# Side-chain replacements in an antibody Fv facing a Rhodopirellula protein

A loop tryptophan is the most distinctive residue of this site on the cytoskeleton assembly control protein of Rhodopirellula europaea. Every structure and binding effect described here is a computed prediction, not a measurement.

Target sequence, possibly a single domain: MTEKKVAKSVDVLDSTKTRTWIDNTGNWGTDGRLVEVRENEIQILKTNGRTCTVPMERLSEADRAYVDSIRAQVSELLFAMASVD

Starting antibody Fv: VH: DVQLQESGPSLVKPSQTLSLTCSVTGDSITSQHWSWIRKFPGNRLEYMGYVLKKGATGYNPSLKSRISITRDTSKNQYYLDLNSVTTEDTATYYCANTDLVYWGQGTLVTVSA VL: DIVLTQSPATLSVTPGNSVSLSCRASQSVRNWLHWYQQKSHESPRLLIKFANQLESGIPSRFSGSGSGTDFTLSINSVETEDFGMYFCQQSFDDPETFGGGTKLEIK

Predicted complex (target, then binder):
Amino acid sequence: MTEKKVAKSVDVLDSTKTRTWIDNTGNWGTDGRLVEVRENEIQILKTNGRTCTVPMERLSEADRAYVDSIRAQVSELLFAMASVD
Amino acid sequence: DVQLQESGPSLVKPSQTLSLTCSVTGDSITSQHWSWIRKFPGNRLEYMGYVLKKGATGYNPSLKSRISITRDTSKNQYYLDLNSVTTEDTATYYCANTDLVYWGQGTLVTVSA
Amino acid sequence: DIVLTQSPATLSVTPGNSVSLSCRASQSVRNWLHWYQQKSHESPRLLIKFANQLESGIPSRFSGSGSGTDFTLSINSVETEDFGMYFCQQSFDDPETFGGGTKLEIK
């Protein structure tokens, strides 16, 4: 029951919303949702059904903050899982 | 003002690695993001890839693992390596910033036996 | 990849007349479409960014319009220094892509 909820909550990346991504020069953008966060890059599932890999360094400040908020949600859930033990 | 200058061989044999240098003056290469573009015979332009201020790279999937973009901040230069070239890689190669505002003059590279 | 189709391939014009160049995208690029001029033996020069924003130092006879999939570069009263190649380029989706170009030549 609680483990089933926690497992579903760890899938935060499966419930991300489509948004407009803009790089830190303002000259590049795309529409898609965050589907994976790696150490130095992310994957975006674009509205055309394809994925792209974007370096963290390319992200605008606002998009970096969004990615960090998703990381924080995942970390918070993982900490809650460890506390149940 | 920012200026870019491509340098390297004008002739490369098939199966070899094409290696080009972009020399940047008027700004540090760590203050901007940089890219390589090429223009094929017949006026087709292709965006090849980029290297960012802190060294992260991104490449056109059409070039797959053949492409590498690197830099040397102490020389204020960044580089293109394109492996396993064929005659279809014959093009004029440009370095530019990622906004495509500052361009080098371009260098023609011919791939021929 | 987003395909940008430019037409016509070649446009012959007498200096002093006005022209329009077309760029059509295979899917929406919103307003992330830019226009470049390339003269013989020169590098590309940015003319218009974000569909309709004139780059600093570019003569006001150049203008751009459109959004989504259909874009137009207009040159009012073409001058002799305007002859050359014109490319559109999109920065909305990776890989960034260019149109095939329009050659503007003297009639």

Numbering runs sequentially along each chain, without an antibody numbering scheme. Binder residues are marked heavy or light. Each step applies script-chosen replacements to the template, the best design so far, and is compared with it.

## Step 1: heavy G55L, light R30Y, light S91K

Problem: What follows from heavy G55L with light R30Y and S91K?

Solution: The calculation strongly disfavors the set and finds no reliable pose. In the template, light R30 hydrogen-bonds to target T20 and pairs with D31, a salt bridge tyrosine cannot make. Light S91 bonds to the backbone of target N27 and G29, where lysine may be too long. Heavy G55 only grazes target E57.

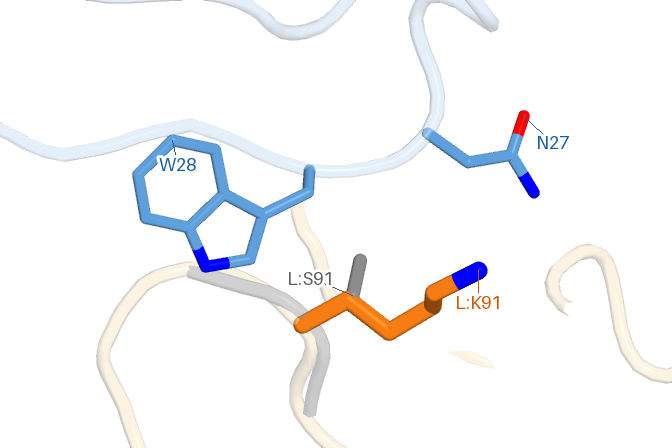
Light S91K overlaid on the template pose near target N27 and W28, with the old side chain gray, the new orange and target residues blue. The close-ups each come from a single predicted structure, whose polar contacts are dashed; a bond that most other predictions lack is treated as absent in the text.

## Step 2: heavy L52E, light S91Q, light D94L

Problem: How does heavy L52E fare alongside light S91Q and D94L?

Solution: The variant is predicted to bind worse, with its placement uncertain. Heavy L52 rests against target P55, E57 and R58, so glutamate could meet a like charge. Leucine cannot reproduce light D94's hydrogen bond to target W28 or salt bridge with R58. Glutamine may crowd light 91.

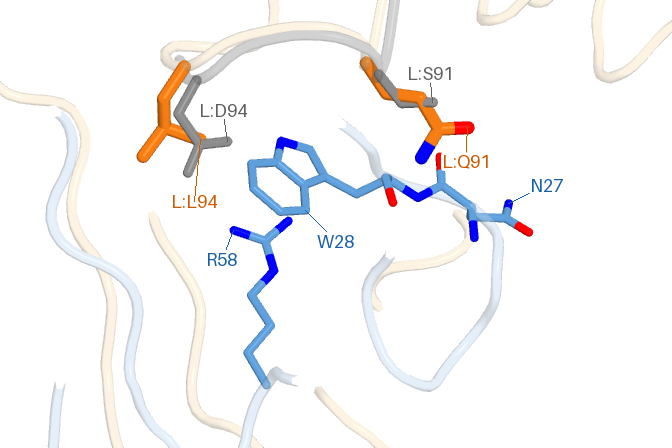
Light S91Q and D94L overlaid on the template pose near target N27, W28 and R58.

## Step 3: heavy G55F, heavy A56L, light F92Y

Problem: What happens when heavy G55F, heavy A56L and light F92Y add bulk?

Solution: They are computed to be very unfavorable, leaving no dependable pose. Heavy A56 touches target P55 and bonds to E57 through its backbone, so enlarging it and its glycine neighbor may distort CDR-H2. Light F92 covers target G29 to D31; the added hydroxyl's own effect is unknown.

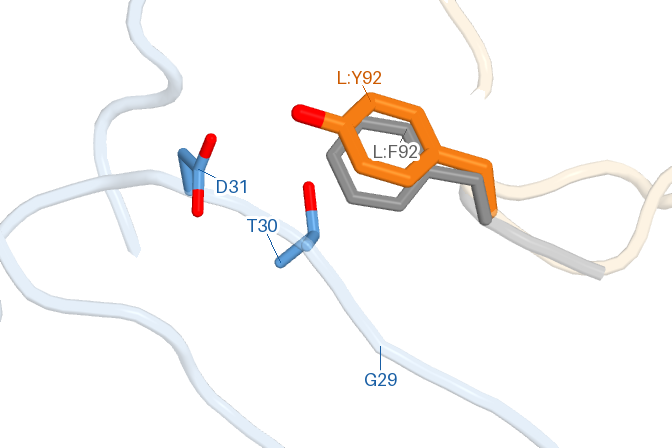
Light F92Y overlaid on the template pose near target G29, T30 and D31.

## Step 4: heavy Y50E, light E96Y

Problem: Can tyrosine and glutamate trade places through heavy Y50E and light E96Y?

Solution: The swap is disfavored by the calculation, and docking becomes uncertain. Both original residues engage target R58: heavy Y50 by packing and a hydrogen bond, light E96 by a salt bridge. Keeping the same chemical groups apparently does not preserve their fit.

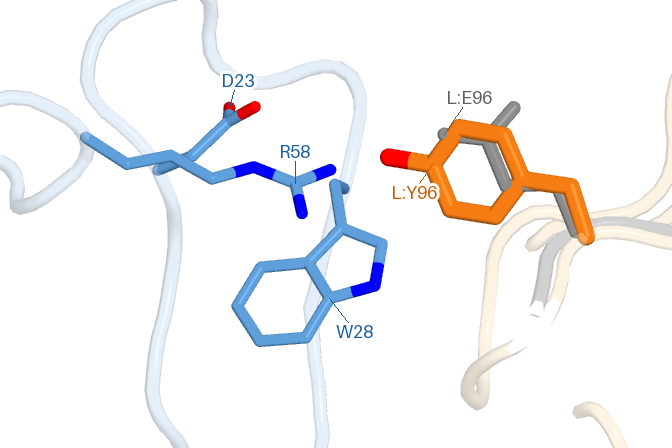
Light E96Y overlaid on the template pose near target D23, W28 and R58.

## Step 5: heavy Y50L, heavy K53R, light F50L

Problem: What do heavy Y50L, heavy K53R and light F50L do together?

Solution: Predicted binding is much worse, without a trustworthy pose. Leucines remove the heavy Y50 ring from target P55 and R58 and the light F50 ring from target N27, plausibly costing broad, flat contact. Heavy K53 holds target E57 through its backbone, which arginine could also do.

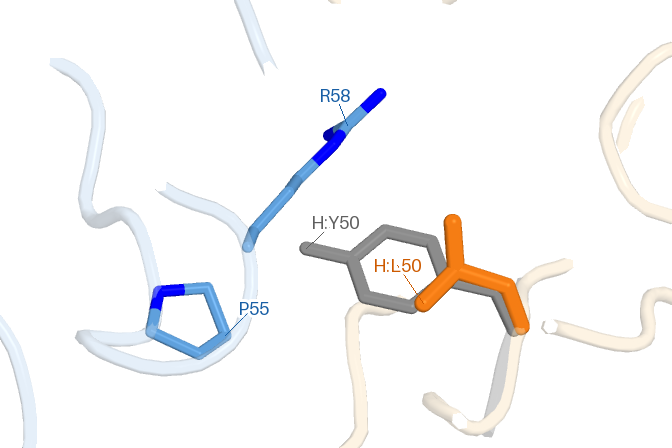
Heavy Y50L overlaid on the template pose near target P55 and R58.

## Step 6: light F50L, S91T, D93L

Problem: How does the light chain respond to F50L, S91T and D93L?

Solution: This trio is computed to be highly unfavorable and cannot be placed with confidence. Leucine removes the charge behind light D93's salt bridge with target K46, and the ring beside target N27 goes too. Threonine keeps a hydroxyl at light 91, but its contribution cannot be separated.

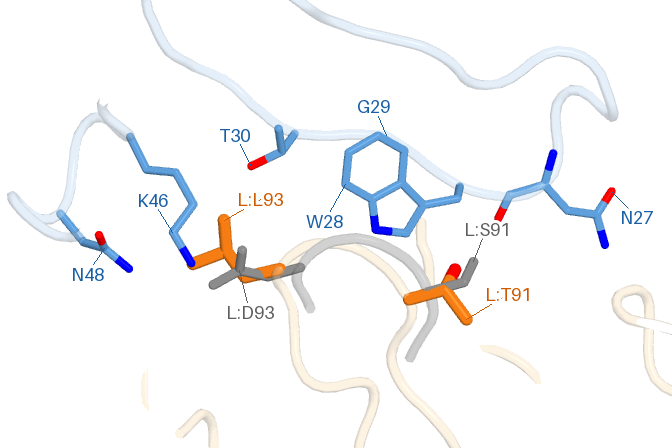
Light D93L and S91T overlaid on the template pose near target N27 to T30, K46 and N48.

## Step 7: light W32V, F92L

Problem: What comes of exchanging rings for aliphatic groups with light W32V and F92L?

Solution: The calculation strongly disfavors the pair, and no clear pose emerges. Light W32 covers target I22, W28 and G29 and bonds to the N27 backbone, while light F92 covers the adjoining strand. The smaller groups probably leave this surface underfilled.

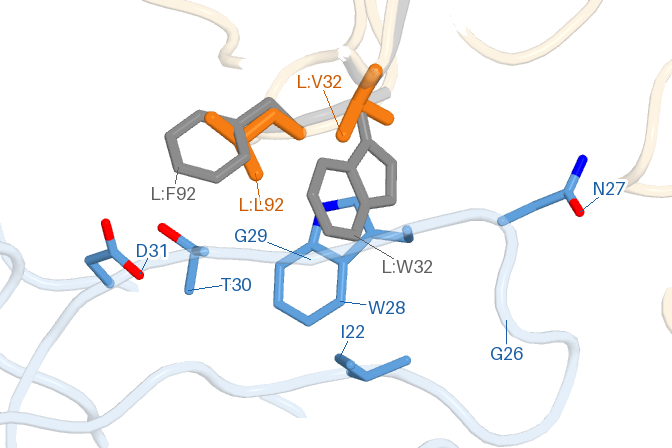
Light W32V and F92L overlaid on the template pose near target I22 and G26 to D31.

## Step 8: heavy L52P, heavy D99S, light F50I

Problem: Where do heavy L52P, heavy D99S and light F50I lead?

Solution: The design is predicted to bind worse, in an unresolved orientation. Proline may reshape CDR-H2 where heavy L52 meets target P55, E57 and R58. Serine shortens heavy D99, which hydrogen-bonds to target T25, and isoleucine removes the light F50 ring from target N27.

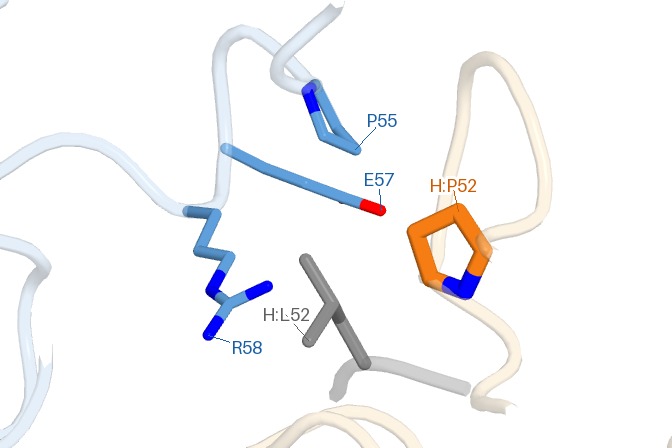
Heavy L52P with target P55, E57 and R58.

## Step 9: heavy L52N, heavy T57V, light F92L

Problem: What is the effect of heavy L52N and T57V with light F92L?

Solution: They are heavily disfavored by the calculation, which yields no firm pose. Heavy T57 only brushes target P55, so the likelier causes are a polar amide replacing heavy L52's nonpolar packing and the loss of light F92's ring over target G29 to D31.

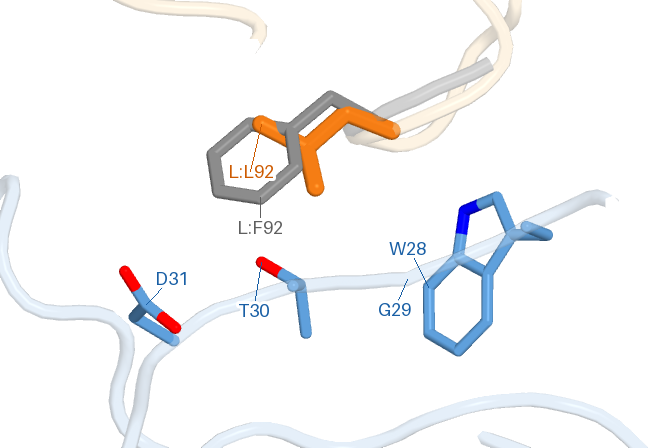
Light F92L overlaid on the template pose near target W28 to D31.

## Step 10: heavy L52A, light Q53E

Problem: What if heavy L52A accompanies light Q53E in CDR-L2?

Solution: The pair is computed to be unfavorable, with no settled pose. Light Q53 has no lasting target contact, so suspicion falls on alanine being too short to reach target P55, E57 and R58. An effect of the added charge remains possible.

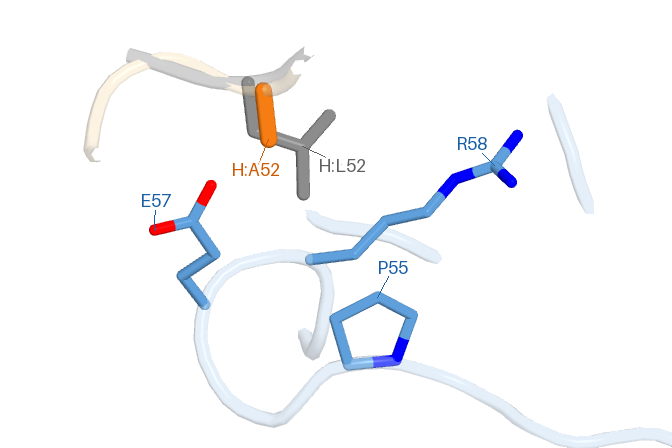
Heavy L52A with target P55, E57 and R58.

## Step 11: heavy Y50T, L52K, D99F

Problem: How does the heavy chain take Y50T, L52K and D99F?

Solution: The variant is predicted to bind far worse and lacks a credible pose. Threonine removes the ring beside target R58, while lysine brings positive charge near that arginine. Phenylalanine cannot make heavy D99's hydrogen bond to target T25. Any of these could contribute.

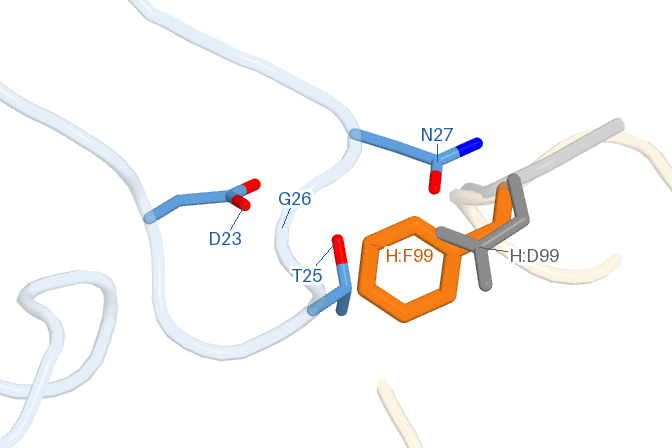
Heavy D99F overlaid on the template pose near target D23 and T25 to N27.

## Step 12: heavy V101T, light W32F, light S91T

Problem: What results from heavy V101T with light W32F and S91T?

Solution: The set is favored by the calculation, and all three replacements enter the template. Light F32 lies against target I22, N27 and W28, giving up tryptophan's hydrogen bond and G29 contact. Light T91 keeps serine's backbone bonds to target N27 and G29. Heavy 101 stays out of steady contact.

Elsewhere, heavy D99 shifts its hydrogen bond from target T25 to N27, and light D94 gains a backbone bond to target K46 while losing its R58 salt bridge. A snugger fit around the loop is plausible, but no single replacement can be credited; light S91T also appears in the disfavored step 6.

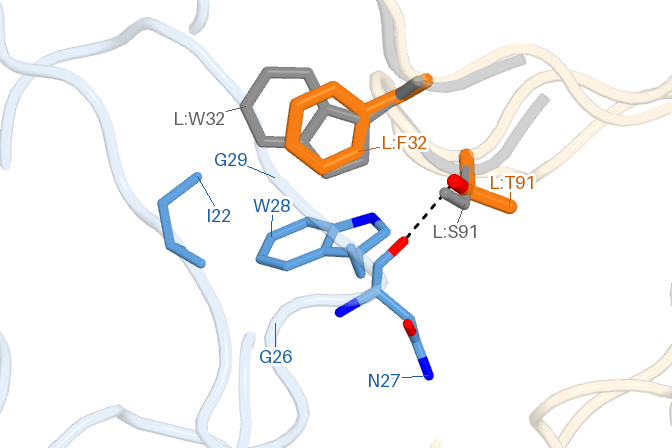
Light W32F and S91T with target I22 and G26 to G29.

## Step 13: heavy K54R, light F32A

Problem: How do heavy K54R and light F32A compare with the new template?

Solution: They are computed to be very unfavorable, and the pose becomes unreliable. Arginine keeps the charge of heavy K54, which lies against target E57 and bonds to it by backbone. The likelier problem is alanine stripping the ring from target I22, N27 and W28.

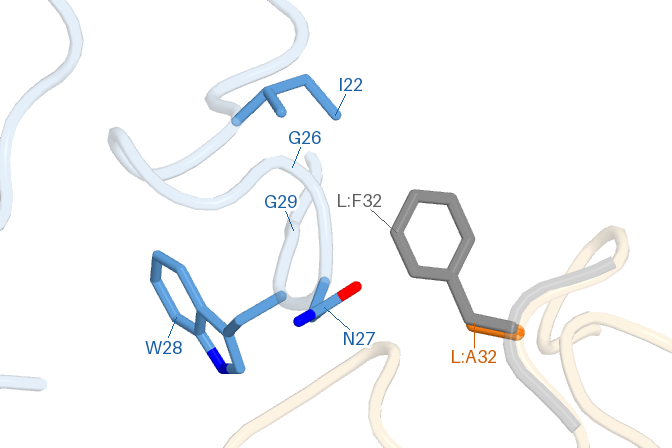
Light F32A overlaid on the template pose near target I22 and G26 to G29.

## Step 14: heavy H33D, light E96P

Problem: What happens with heavy H33D in CDR-H1 and light E96P in CDR-L3?

Solution: The design is predicted to bind much better and becomes the template, carrying both replacements. Light P96 keeps glutamate's contact with target W28 but gives up its salt bridge with R58. Heavy H33 by now only skims target N24, T25 and E57, and aspartate skims just T25.

Heavy Y47, Y50 and T98 all gain contact with target W28. The pair may let that tryptophan settle between the chains, with proline as a compact nonpolar wall, though neither replacement is tested alone.

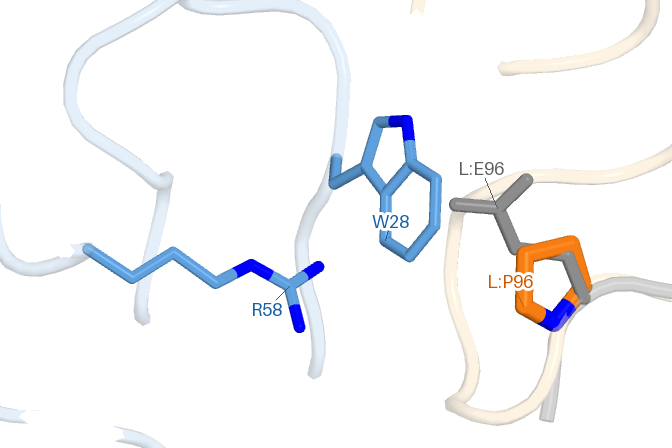
Light E96P with target W28 and R58.

## Step 15: light F32W, P96G

Problem: What follows when light F32W restores tryptophan alongside light P96G?

Solution: The calculation disfavors the pair. Light W32 adds contact with target G29, but glycine scarcely reaches target W28. Heavy Y50 also loses W28, and light F92 loses target T20 and G29. A looser pocket seems to outweigh a new salt bridge between light D1 and target R50.

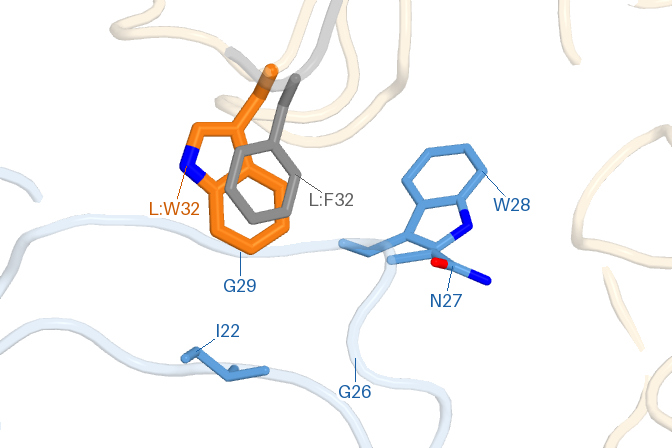
Light F32W with target I22 and G26 to G29.

## Step 16: heavy Y50H, light D94S

Problem: How do the smaller polar groups of heavy Y50H and light D94S fare?

Solution: Predicted binding is far worse, with no convincing pose. In this template, heavy Y50 spans target W28, P55 and R58, and light D94 touches C52 and again pairs with R58. Shortening one and neutralizing the other probably weakens the hold on that arginine from both sides.

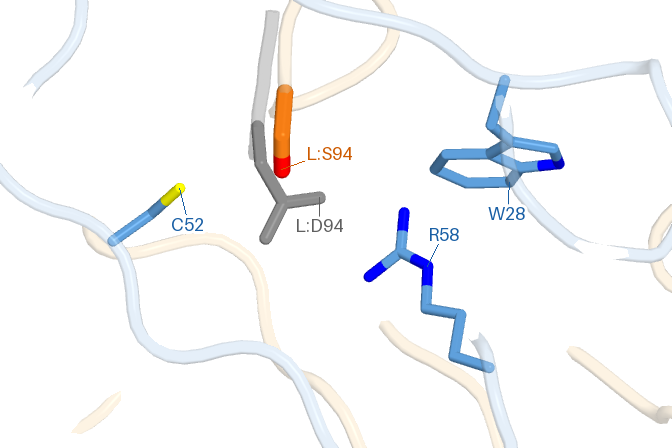
Light D94S overlaid on the template pose near target W28, C52 and R58.

## Step 17: heavy K54N, heavy A56S, light D94E

Problem: What do heavy K54N and A56S do with light D94E?

Solution: The set is computed to be strongly unfavorable. Heavy positions 53, 54 and 56 lose their backbone bonds to target E57, and heavy S56 rests only on P55. Light E94 keeps aspartate's contacts and adds target W28. Despite small gains elsewhere, including light D1 pairing with target R50, the loosened grip on E57 is the likely cost.

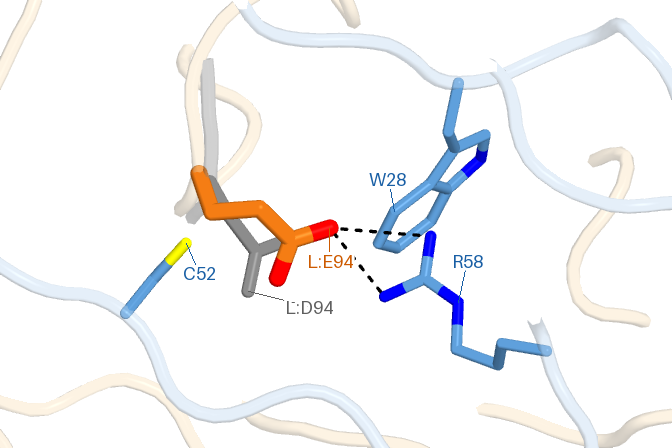
Light D94E with target W28, C52 and R58.

## Step 18: heavy D99Y, light P96F

Problem: What comes of adding rings through heavy D99Y and light P96F?

Solution: The variant is predicted to bind much worse. Heavy Y99 lies against target T25 and N27, where aspartate only grazes N27. Light F96 still touches target W28, and light F92 gains a backbone bond to T30, but heavy Y47 loses W28. Crowding is possible, though the contacts hardly explain so large a drop.

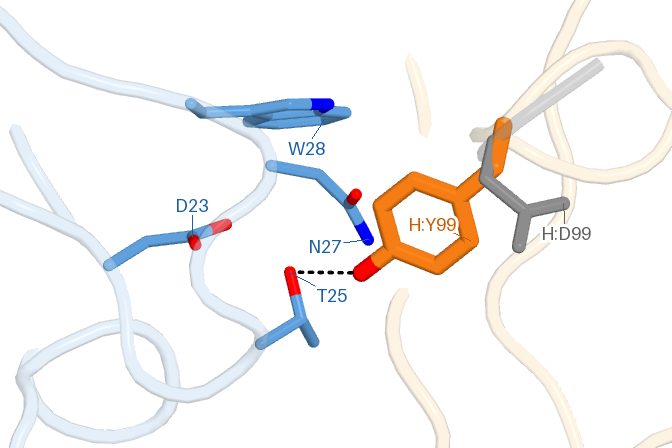
Heavy D99Y with target D23, T25, N27 and W28.

## What this target wants from a binder

The best design, from step 14, carries heavy H33D and V101T with light W32F, S91T and E96P. It is predicted to bind far better than the start, with moderate confidence in the interface.

Final sequences: VH: DVQLQESGPSLVKPSQTLSLTCSVTGDSITSQDWSWIRKFPGNRLEYMGYVLKKGATGYNPSLKSRISITRDTSKNQYYLDLNSVTTEDTATYYCANTDLTYWGQGTLVTVSA VL: DIVLTQSPATLSVTPGNSVSLSCRASQSVRNFLHWYQQKSHESPRLLIKFANQLESGIPSRFSGSGSGTDFTLSINSVETEDFGMYFCQQTFDDPPTFGGGTKLEIK

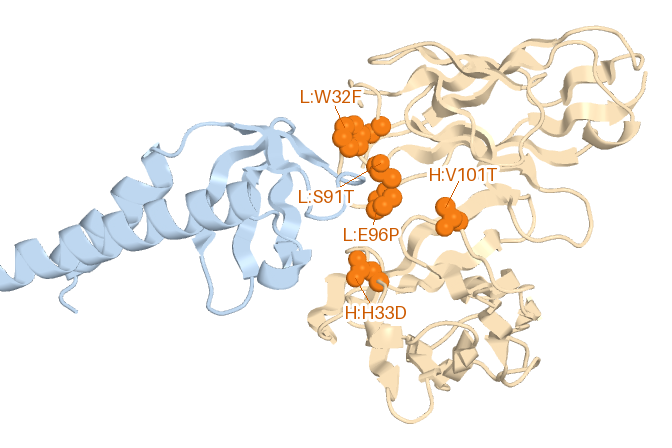
The final complex, with the target pale blue, the binder pale orange and side chains differing from the start as orange spheres.

Because replacements come in groups, preferences at single positions are inferences. The predictions favor enclosing target W28 with heavy Y47, Y50 and T98 and light F32, T91 and P96. Light 96 seems to suit compact proline, and light 91 a small hydroxyl side chain. Aromatic rings at light 32, 50 and 92 cover the target's loop and neighboring strands.

At target P55, E57 and R58, the predictions favor tyrosine at heavy 50, leucine at heavy 52, and a CDR-H2 loop that keeps small G55 and A56 and its backbone bonds to E57. Complementary charges complete the interface: light R30 with target D31, light D93 with target K46, and light D94 with target R58.

They disfavor combinations that strip those rings, neutralize those charges, enlarge the CDR-H2 turn or put long side chains at light 91. Extra bulk or a new salt bridge does not appear to compensate for losing the fit around target W28 and E57.